# Mutations in a nanobody directed at a LuxR-family protein

A helical surface that mixes nonpolar side chains with charges of both signs poses a double problem: a binder must cover the former without leaving the latter buried and unpaired. Here that surface belonged to a LuxR-family bacterial regulatory protein from Enhygromyxa salina, and the binder was a nanobody (VHH). All structures and outcomes were computed, and none was measured.

Target sequence: MRTGELIKRLVDSLERAFRLGEYELQVVHHVLFGRSCGAIAWRLGIRETTVHKHLHRLFAKTRCDSRRELYDLALRLAARDEIVGSFGRTAAA

Starting nanobody: EVQLVESGGGLVQAGESLRLSCAASGSLIGLVSMGWYRQPPGKQREGVAAILEGGELLYAESVKGRFAISKANAKNTVYLQMNSLRPEDTAVYYCKVQLVTGAYWGQGTQVTVSS

This is the structural model for those sequences.
């Protein structure tokens, strides 16, 4: 599976599990790609301090203390979603 | 690497029961689920039952109330009790262990239910 396809699944799974805002969603994609806060700021056209604020909110909402924890959580959620989906095509709550 | 040992398949008549077992060995770090899938003749593989890490149980609608999945944690073994079997339950049944890093599948066991 390509890295971009995996990241999209991870983001989708986090979005289903948590009430992420538009800014958290933008940041989470880049965080899972392994980009630095500076690189994220450059790509989004915003200040690095703003990226730090979005990241703080993302970690608070997902109850993670690190990027590694967020990545591991997203992997588990994506694997869980795939298992649930294999039991039929139904809308998940 | 995870190794799976499946047992319990066979030929039975409608209304009878079978119990499948699947013992997993090796590292289960990152375990997401253990369970069973089945492939009926000429059809795609479909989920039957699974235990998610944390204990949540999943069942295909077609088997609810008839099949029961359970796990013996001390042996990393998952069981599928299949009651009130019907001819449409005929399939190759596969044990699956899902880790965050990948899935492991058993070789499958044939379950044939005659009318």
């Amino acid at each position: 599976m390509r890295t971009g396809e995996l990241i999209k699944r991870l983001v989708d799974s986090l979005e289903r599990a948590f009430r992420l805002g538009e800014y958290e969603l933008q940041v989470v994609h880049h965080v899972l790609f392994g980009r630095s806060c500076g690189a994220i700021a450059w790509r989004l056209g915003i200040r690095e301090t703003t990226v730090h604020k979005h990241l703080h909110r993302l970690f608070a909402k997902t109850r993670c203390d690190s990027r590694r924890e967020l990545y591991d959580l997203a992997l588990r959620l994506a694997a869980r979603d795939e298992i649930v989906g294999s039991f039929g095509r139904t809308a998940a709550a | 690497e995870v190794q799976l040992v499946e047992s319990g398949g066979g030929l039975v008549q409608a209304g009878e029961s079978l119990r499948l077992s699947c013992a997993a060995s090796g590292s289960l770090i990152g375990l997401v689920s253990m369970g069973w899938y089945r492939q009926p003749p000429g059809k795609q593989r479909e989920g039957v039952a699974a235990i998610l890490e944390g204990g949540e149980l999943l069942y295909a609608e077609s088997v609810k109330g008839r099949f029961a999945i359970s796990k013996a944690n001390a042996k990393n073994t998952v069981y599928l009790q299949m009651n009130s079997l019907r001819p449409e339950d005929t399939a190759v049944y596969y044990c699956k262990v899902q880790l965050v890093t990948g899935a492991y599948w058993g070789q499958g066991t044939q379950v044939t239910v005659s009318s």

Numbering is sequential along each chain and follows no antibody scheme. Target residues are labelled as such, and all others belong to the nanobody. Each mutant was made from, and compared with, the baseline, meaning the best design up to that point.

## 1. L52I/L58M

In CDR2, L52 packed against target R80, and L58 against target V84 and F87. Under L52I/L58M, the predicted affinity moved downward. The mutant could not be placed reliably on the target, so contacts offered no explanation. Both replacements were nonpolar, suggesting that shape mattered at one position or both.

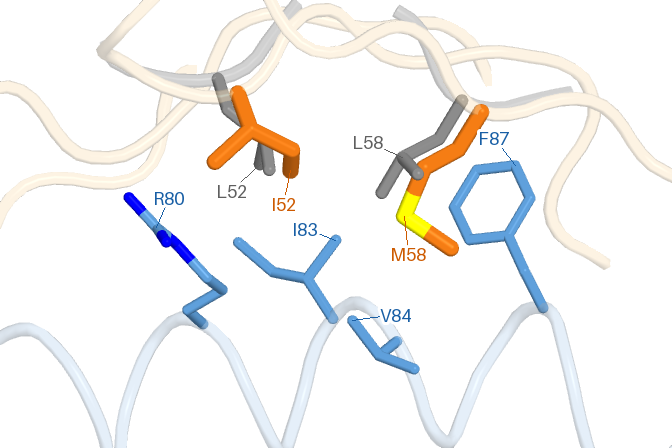
L52I/L58M near target R80, I83, V84 and F87, with old side chains in gray, new ones in orange and target residues in blue. These views use one predicted model apiece and draw its polar contacts as dashes; the discussion ignores those that don't recur across predictions.

## 2. L58V/V100M

L58 covered target V84 and F87, while V100 in CDR3 lay against target R76. The predicted effect of L58V/V100M on affinity was detrimental. No dependable binding geometry emerged, and the loss could not be assigned to either mutation.

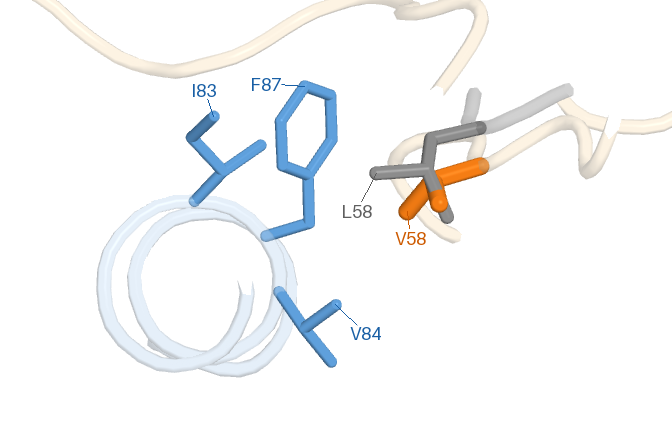
L58V beside target I83, V84 and F87.

## 3. L52F/L58G

These mutations replaced the leucines contacting target R80 (L52) and target V84 and F87 (L58). Relative to the baseline, L52F/L58G seemed to leave modelled complex formation about unaffected. F52 reached target I83 as well as R80, whereas G58 only grazed target F87. A60 replaced A50 against target F87, and V32 gained target R76. The added packing may have offset the missing leucine. The baseline was kept.

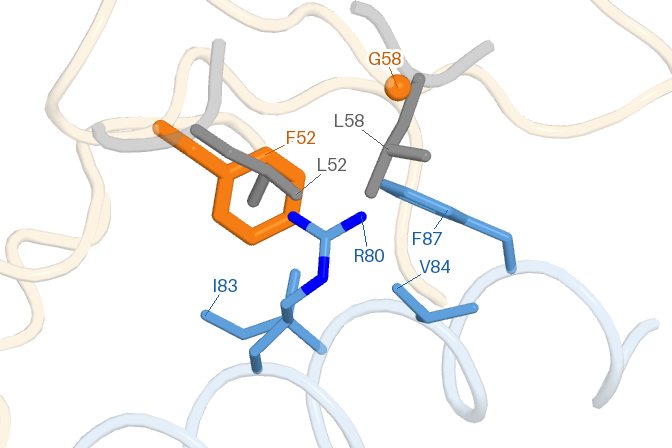
L52F/L58G with target R80, I83, V84 and F87.

## 4. V32Y/E56M

V32 in CDR1 rested on target A79 and R80, and E56 in CDR2 formed a salt bridge with the same arginine. Following V32Y/E56M, the target was predicted to be bound less well than by the baseline. The mutant's placement was uncertain, so crowding by tyrosine and loss of the charge pair remained only possibilities.

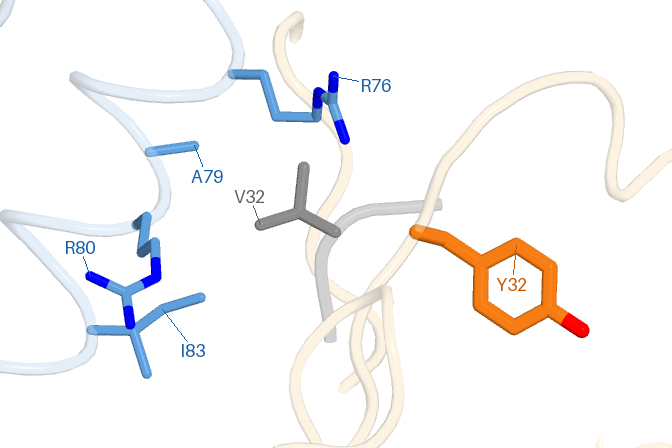
V32Y laid onto the baseline's pose, near target R76, A79, R80 and I83.

## 5. E53M/L58W

E53 in CDR2 formed a salt bridge with target R76, and L58 packed on target V84 and F87. Under E53M/L58W, the predicted affinity moved sharply downward. No trustworthy arrangement of the complex was obtained. Tryptophan may have been too bulky, although the removal of a charge could also have contributed.

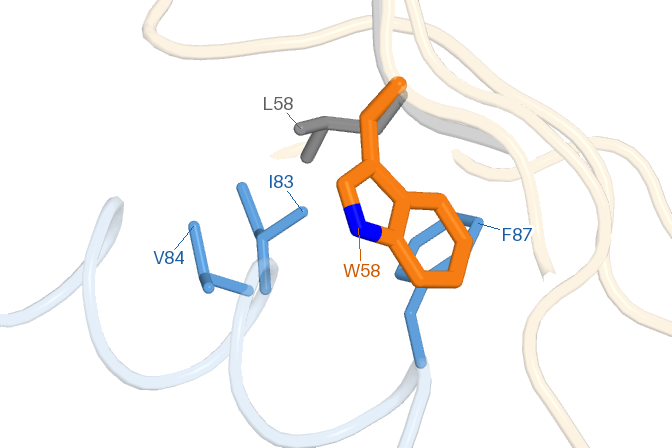
L58W laid onto the baseline's pose, near target I83, V84 and F87.

## 6. V32Y/L58V

V32 contacted target A79 and R80, and L58 contacted target V84 and F87. The computed effect of V32Y/L58V on affinity was detrimental. This mutant also lacked a reliable pose. Each mutation had now appeared in two unfavorable pairs, but neither had been tested alone.

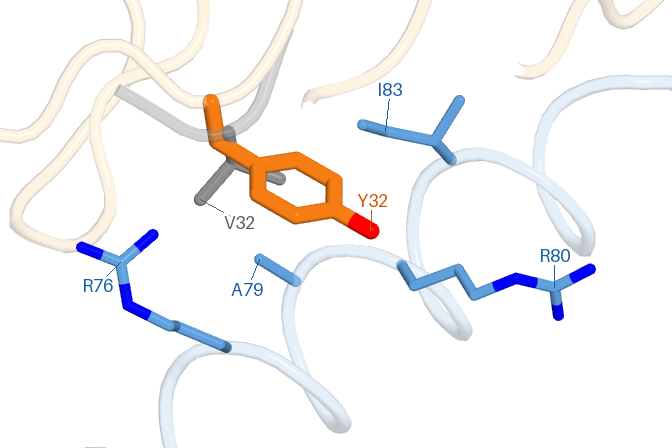
V32Y with target R76, A79, R80 and I83.

## 7. E56T/Q98R

E56 paired with target R80, and Q98 in CDR3 packed on target I83. Relative to the baseline, E56T/Q98R seemed to favor complex formation in the model, and the mutant became the new baseline. R98 lay along target A79 and I83 and formed a salt bridge with target E82. T56 only brushed target R80, and the bridge from E53 to target R76 disappeared. Arginine, which combines a long aliphatic stem with a charged tip, plausibly outweighed both lost bridges.

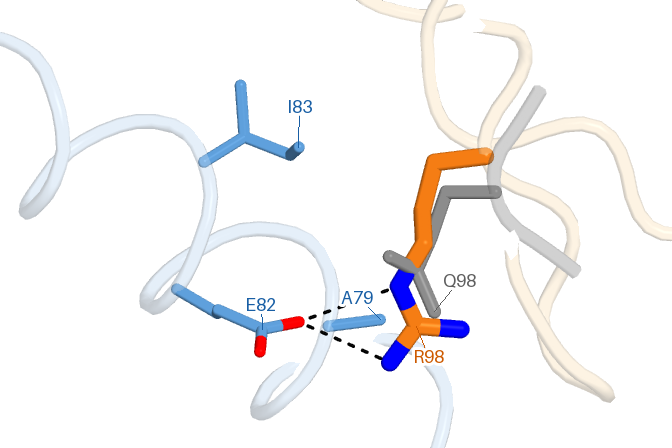
Q98R with target A79, E82 and I83.

## 8. S33A/Y59D

S33 in CDR1 packed on target I83, while Y59 in CDR2 made marginal contact with target F87. Following S33A/Y59D, the target was predicted to be bound better than by the baseline, and both mutations were carried forward. A33 stayed on target I83, and D59 formed a backbone hydrogen bond with target R89. K96 gained packing on target I83 and a salt bridge with target E82, although framework K64 approached the like charge of target R89. Removing a hydroxyl beside isoleucine may have helped, as may the new polar contacts.

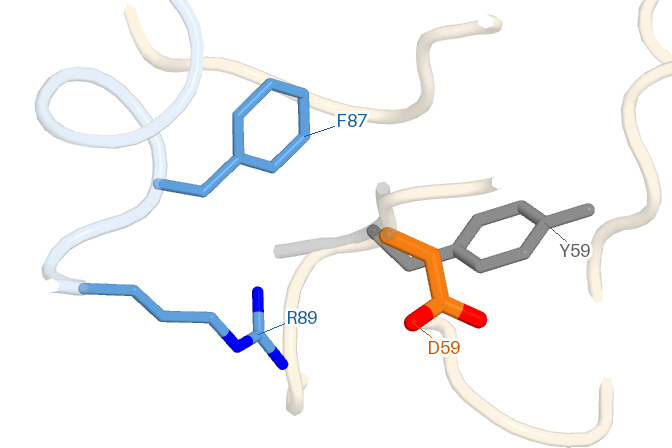
Y59D with target F87 and R89.

## 9. L31H/R98K

L31 in CDR1 had no persistent target contact, whereas R98 packed on target A79 and I83 and paired with target E82. Under L31H/R98K, the predicted affinity moved downward. K98 retained all those partners and H31 grazed target R76, so the contacts did not explain the loss. Lysine may have paired less effectively than arginine, or histidine may have disturbed CDR1.

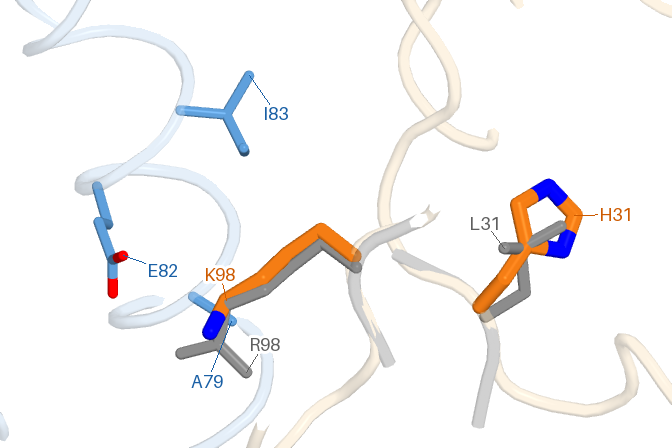
L31H/R98K with target A79, E82 and I83.

## 10. D59Y/V100A

D59 made a backbone hydrogen bond with target R89, and V100 packed on target L75 and R76. Little or no effect of D59Y/V100A on affinity was expected, and the baseline was kept. A100 preserved the packing. Y59 lost the hydrogen bond and only skimmed target F87, but K64 no longer lay close to target R89. These changes may have cancelled, which cautioned against crediting D59 alone for the earlier gain.

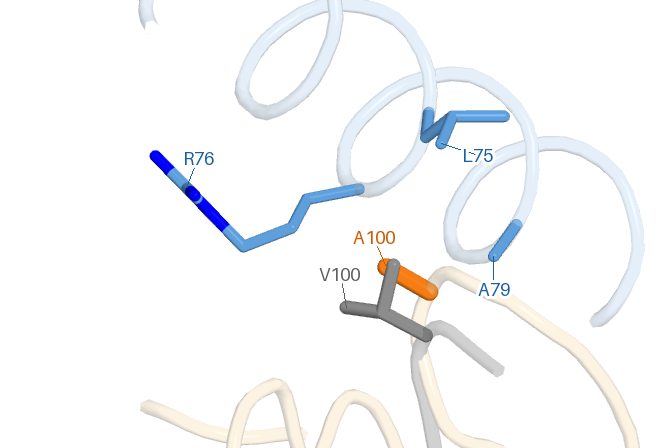
V100A with target L75, R76 and A79.

## 11. I29S/V100R

I29 in CDR1 made no lasting target contact, and V100 lay on target L75 and R76. Relative to the baseline, I29S/V100R seemed to leave predicted complex formation essentially unaffected, and it was not adopted. S29 stayed clear, R100 kept valine's partners, and V32 gained target R76. Position 100 apparently accepted very different sizes, perhaps because it sat at the edge of the site.

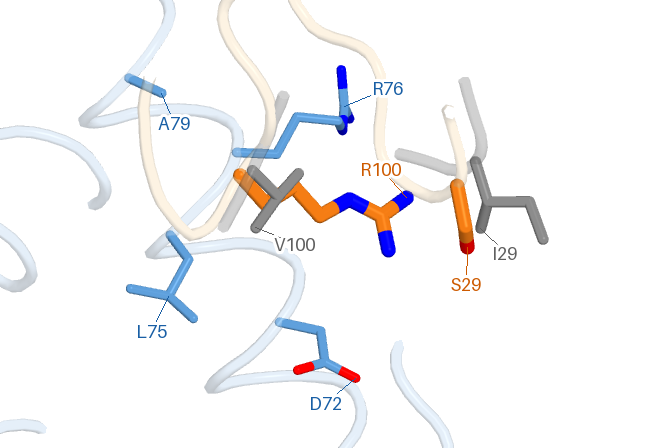
I29S/V100R with target D72, L75, R76 and A79.

## 12. L58I/K96S

L58 covered target V84 and F87, while K96 in CDR3 paired with target E82 and packed on target I83. Following L58I/K96S, the target was expected to be bound less well than by the baseline. I58 kept both of leucine's partners, but S96 made no stable contact. Loss of the lysine was the likelier cause, although isoleucine's different branching could have contributed.

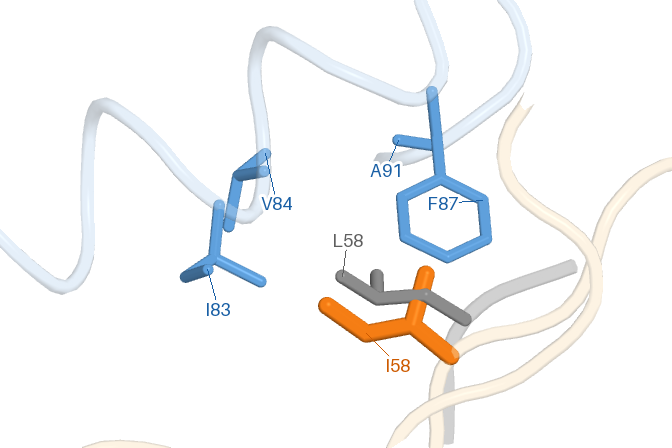
L58I with target I83, V84, F87 and A91.

## 13. V100S/G102A

V100 packed on target L75 and R76, and G102 in CDR3 had no regular target contact. Under V100S/G102A, the predicted affinity moved upward, making this mutant the baseline. S100 kept the same partners, A102 stayed off the target, and V32 gained target R76. That contact had also appeared in mutant 11 without benefit, so it explained little. Alanine may instead have restrained the loop.

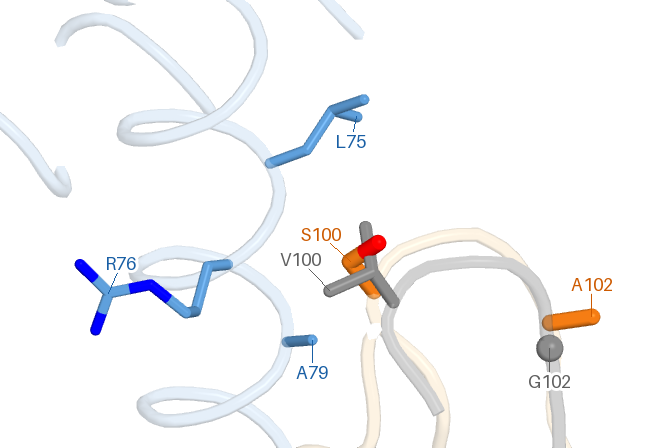
V100S/G102A with target L75, R76 and A79.

## 14. R98S/S100I

R98 lay along target A79 and I83 and paired with target E82, while S100 touched target L75 and R76. The predicted effect of R98S/S100I on affinity was strongly detrimental. I100 kept its partners, but S98 retained only target I83. K96 also lost its bridge to target E82, D59 lost a salt bridge it had acquired with target R89, and V32 left target R76. Removing the arginine probably unsettled the wider interface.

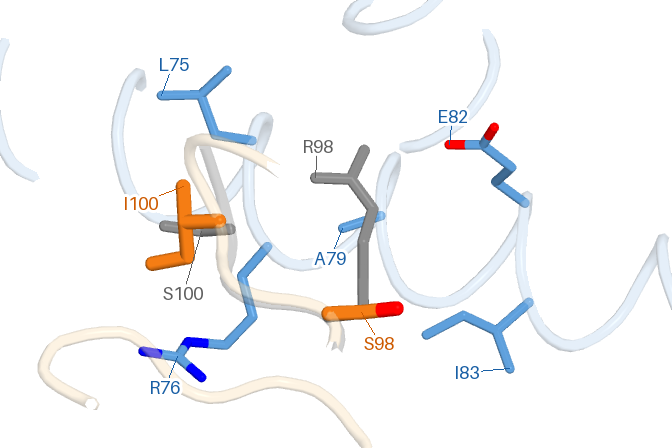
R98S/S100I with target L75, R76, A79, E82 and I83.

## 15. L58K/D59P

L58 packed on target V84 and F87, and D59 held target R89 through a backbone hydrogen bond and a salt bridge. Relative to the baseline, L58K/D59P seemed to disfavor modelled complex formation. K58 only brushed target F87, T90 and A91, and P59 made no sustained contact. Framework Y37 gained target F87, and K64 no longer neighbored target R89. These changes apparently did not repay the lost nonpolar packing and polar bonds.

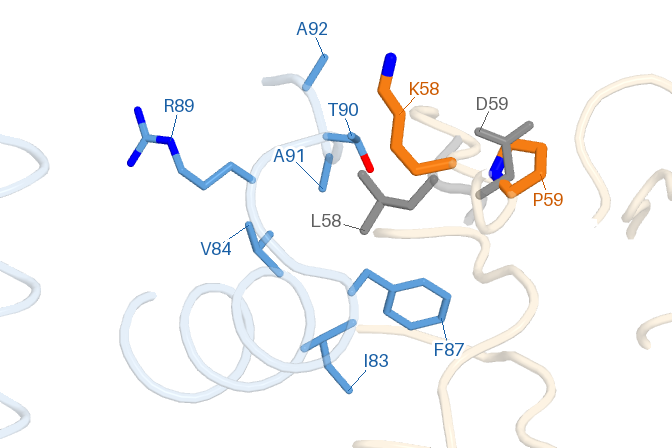
L58K/D59P with target I83, V84, F87 and R89 to A92.

## 16. D59Y/R98H

D59 engaged target R89, and R98 engaged target A79, E82 and I83. Following D59Y/R98H, the target was predicted to be bound far less well than by the baseline. Y59 grazed target F87 and A91, while H98 kept only target I83. K96 lost its bridge to target E82, and V32 exchanged target R76 for I83. Because D59Y had been tolerated in mutant 10, the shorter, largely neutral histidine was the likelier cause.

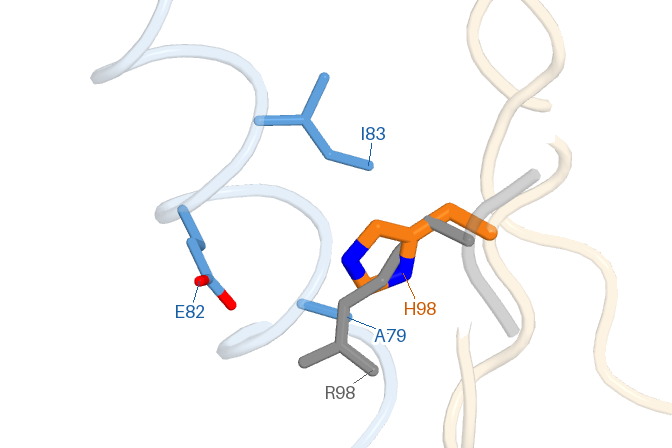
R98H with target A79, E82 and I83.

## 17. L58G/T101H

L58 covered target V84 and F87, and T101 in CDR3 lightly touched target L75. Under L58G/T101H, the predicted affinity moved steeply downward. H101 remained peripheral, and G58 kept only slight contact with target F87. L52 lost packing it had gained on target I83, and D59 lost its backbone hydrogen bond with target R89. Glycine may have loosened CDR2, this time without the F52 that accompanied it in mutant 3.

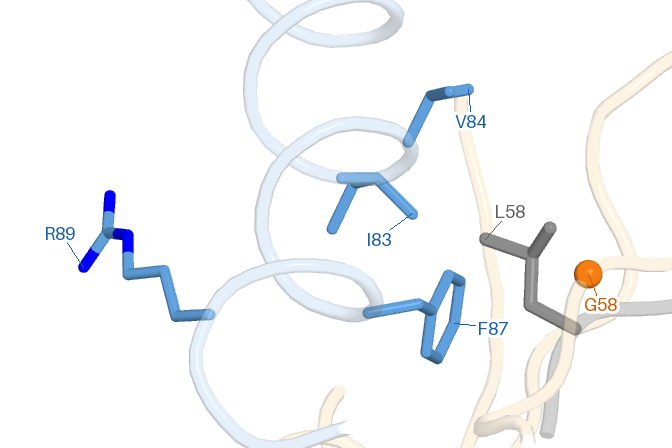
L58G with target I83, V84, F87 and R89.

## 18. R98M/L99H

R98 packed on target A79 and I83 and paired with target E82, while neighboring L99 skimmed target A79. The computed effect of R98M/L99H on affinity was severely detrimental. H99 remained marginal. M98 preserved the packing but could not form the salt bridge, and K96 lost its bridge too. Nonpolar contact alone therefore appeared insufficient at position 98, although a cost from histidine was not excluded.

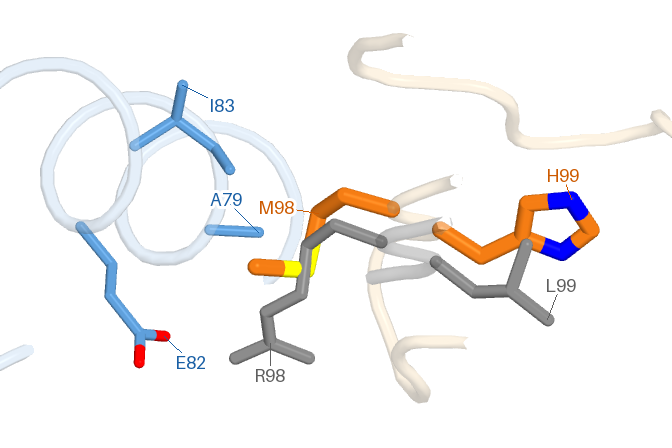
R98M/L99H with target A79, E82 and I83.

## 19. L52Q/S100P

L52 packed on target R80 and I83, and S100 on target L75 and R76. Relative to the baseline, L52Q/S100P seemed to disfavor predicted complex formation. Q52 made only glancing contact with target R80 and V84. P100 kept its partners, but V32 lost target R76. The polar amide probably covered the helix less well than leucine, and proline may have altered the loop.

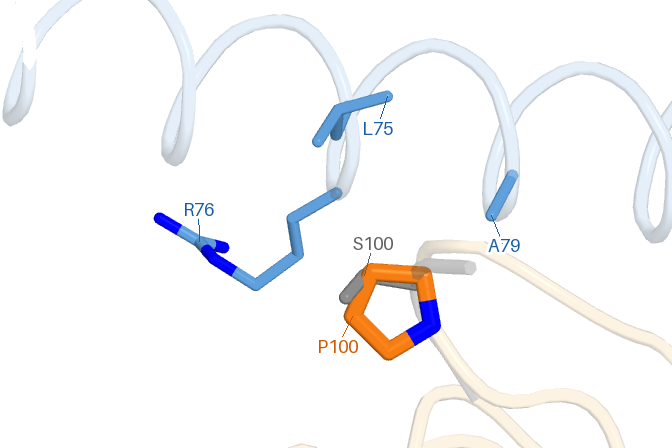
S100P with target L75, R76 and A79.

## The best design and what the target favored

Mutant 13 was the best overall, carrying S33A/E56T/Y59D/Q98R/V100S/G102A. It was predicted to bind far better than the starting nanobody, with moderate confidence in the modelled interface.

Final nanobody: EVQLVESGGGLVQAGESLRLSCAASGSLIGLVAMGWYRQPPGKQREGVAAILEGGTLLDAESVKGRFAISKANAKNTVYLQMNSLRPEDTAVYYCKVRLSTAAYWGQGTQVTVSS

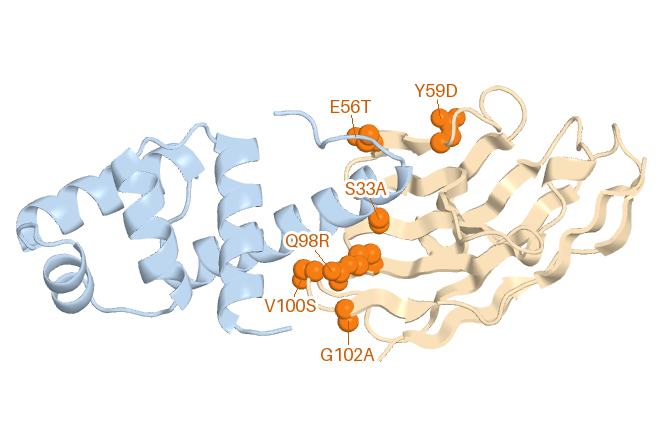
The whole final complex, with the target in pale blue, the binder in pale orange and side chains that differ from the start as orange spheres.

Because mutations came in pairs, preferences at single positions remained inferences. Most clearly, the predictions favored long, positively charged side chains facing target E82, namely R98 and K96, which also packed on target I83. Every mutant that replaced R98 fared worse, and by a wide margin when the positive charge was removed.

Along the helix, the predictions favored nonpolar cover: V32 on target R76, A79 and R80, A33 on target I83, L52 on target R80 and I83, and L58 on target V84 and F87. A50 also packed on target F87, and framework Y37 hydrogen-bonded to target S86, but neither was varied. An aspartate at position 59 suited target R89, with weaker evidence of benefit. Position 100 accepted several side chains, with serine in the best design, and the starting salt bridges to target R76 and R80 appeared dispensable.

The predictions argued against tyrosine at position 32, a polar residue at 52, and replacing L58, which was tolerated only as glycine alongside F52. Above all, they argued against leaving target E82 without a positively charged partner.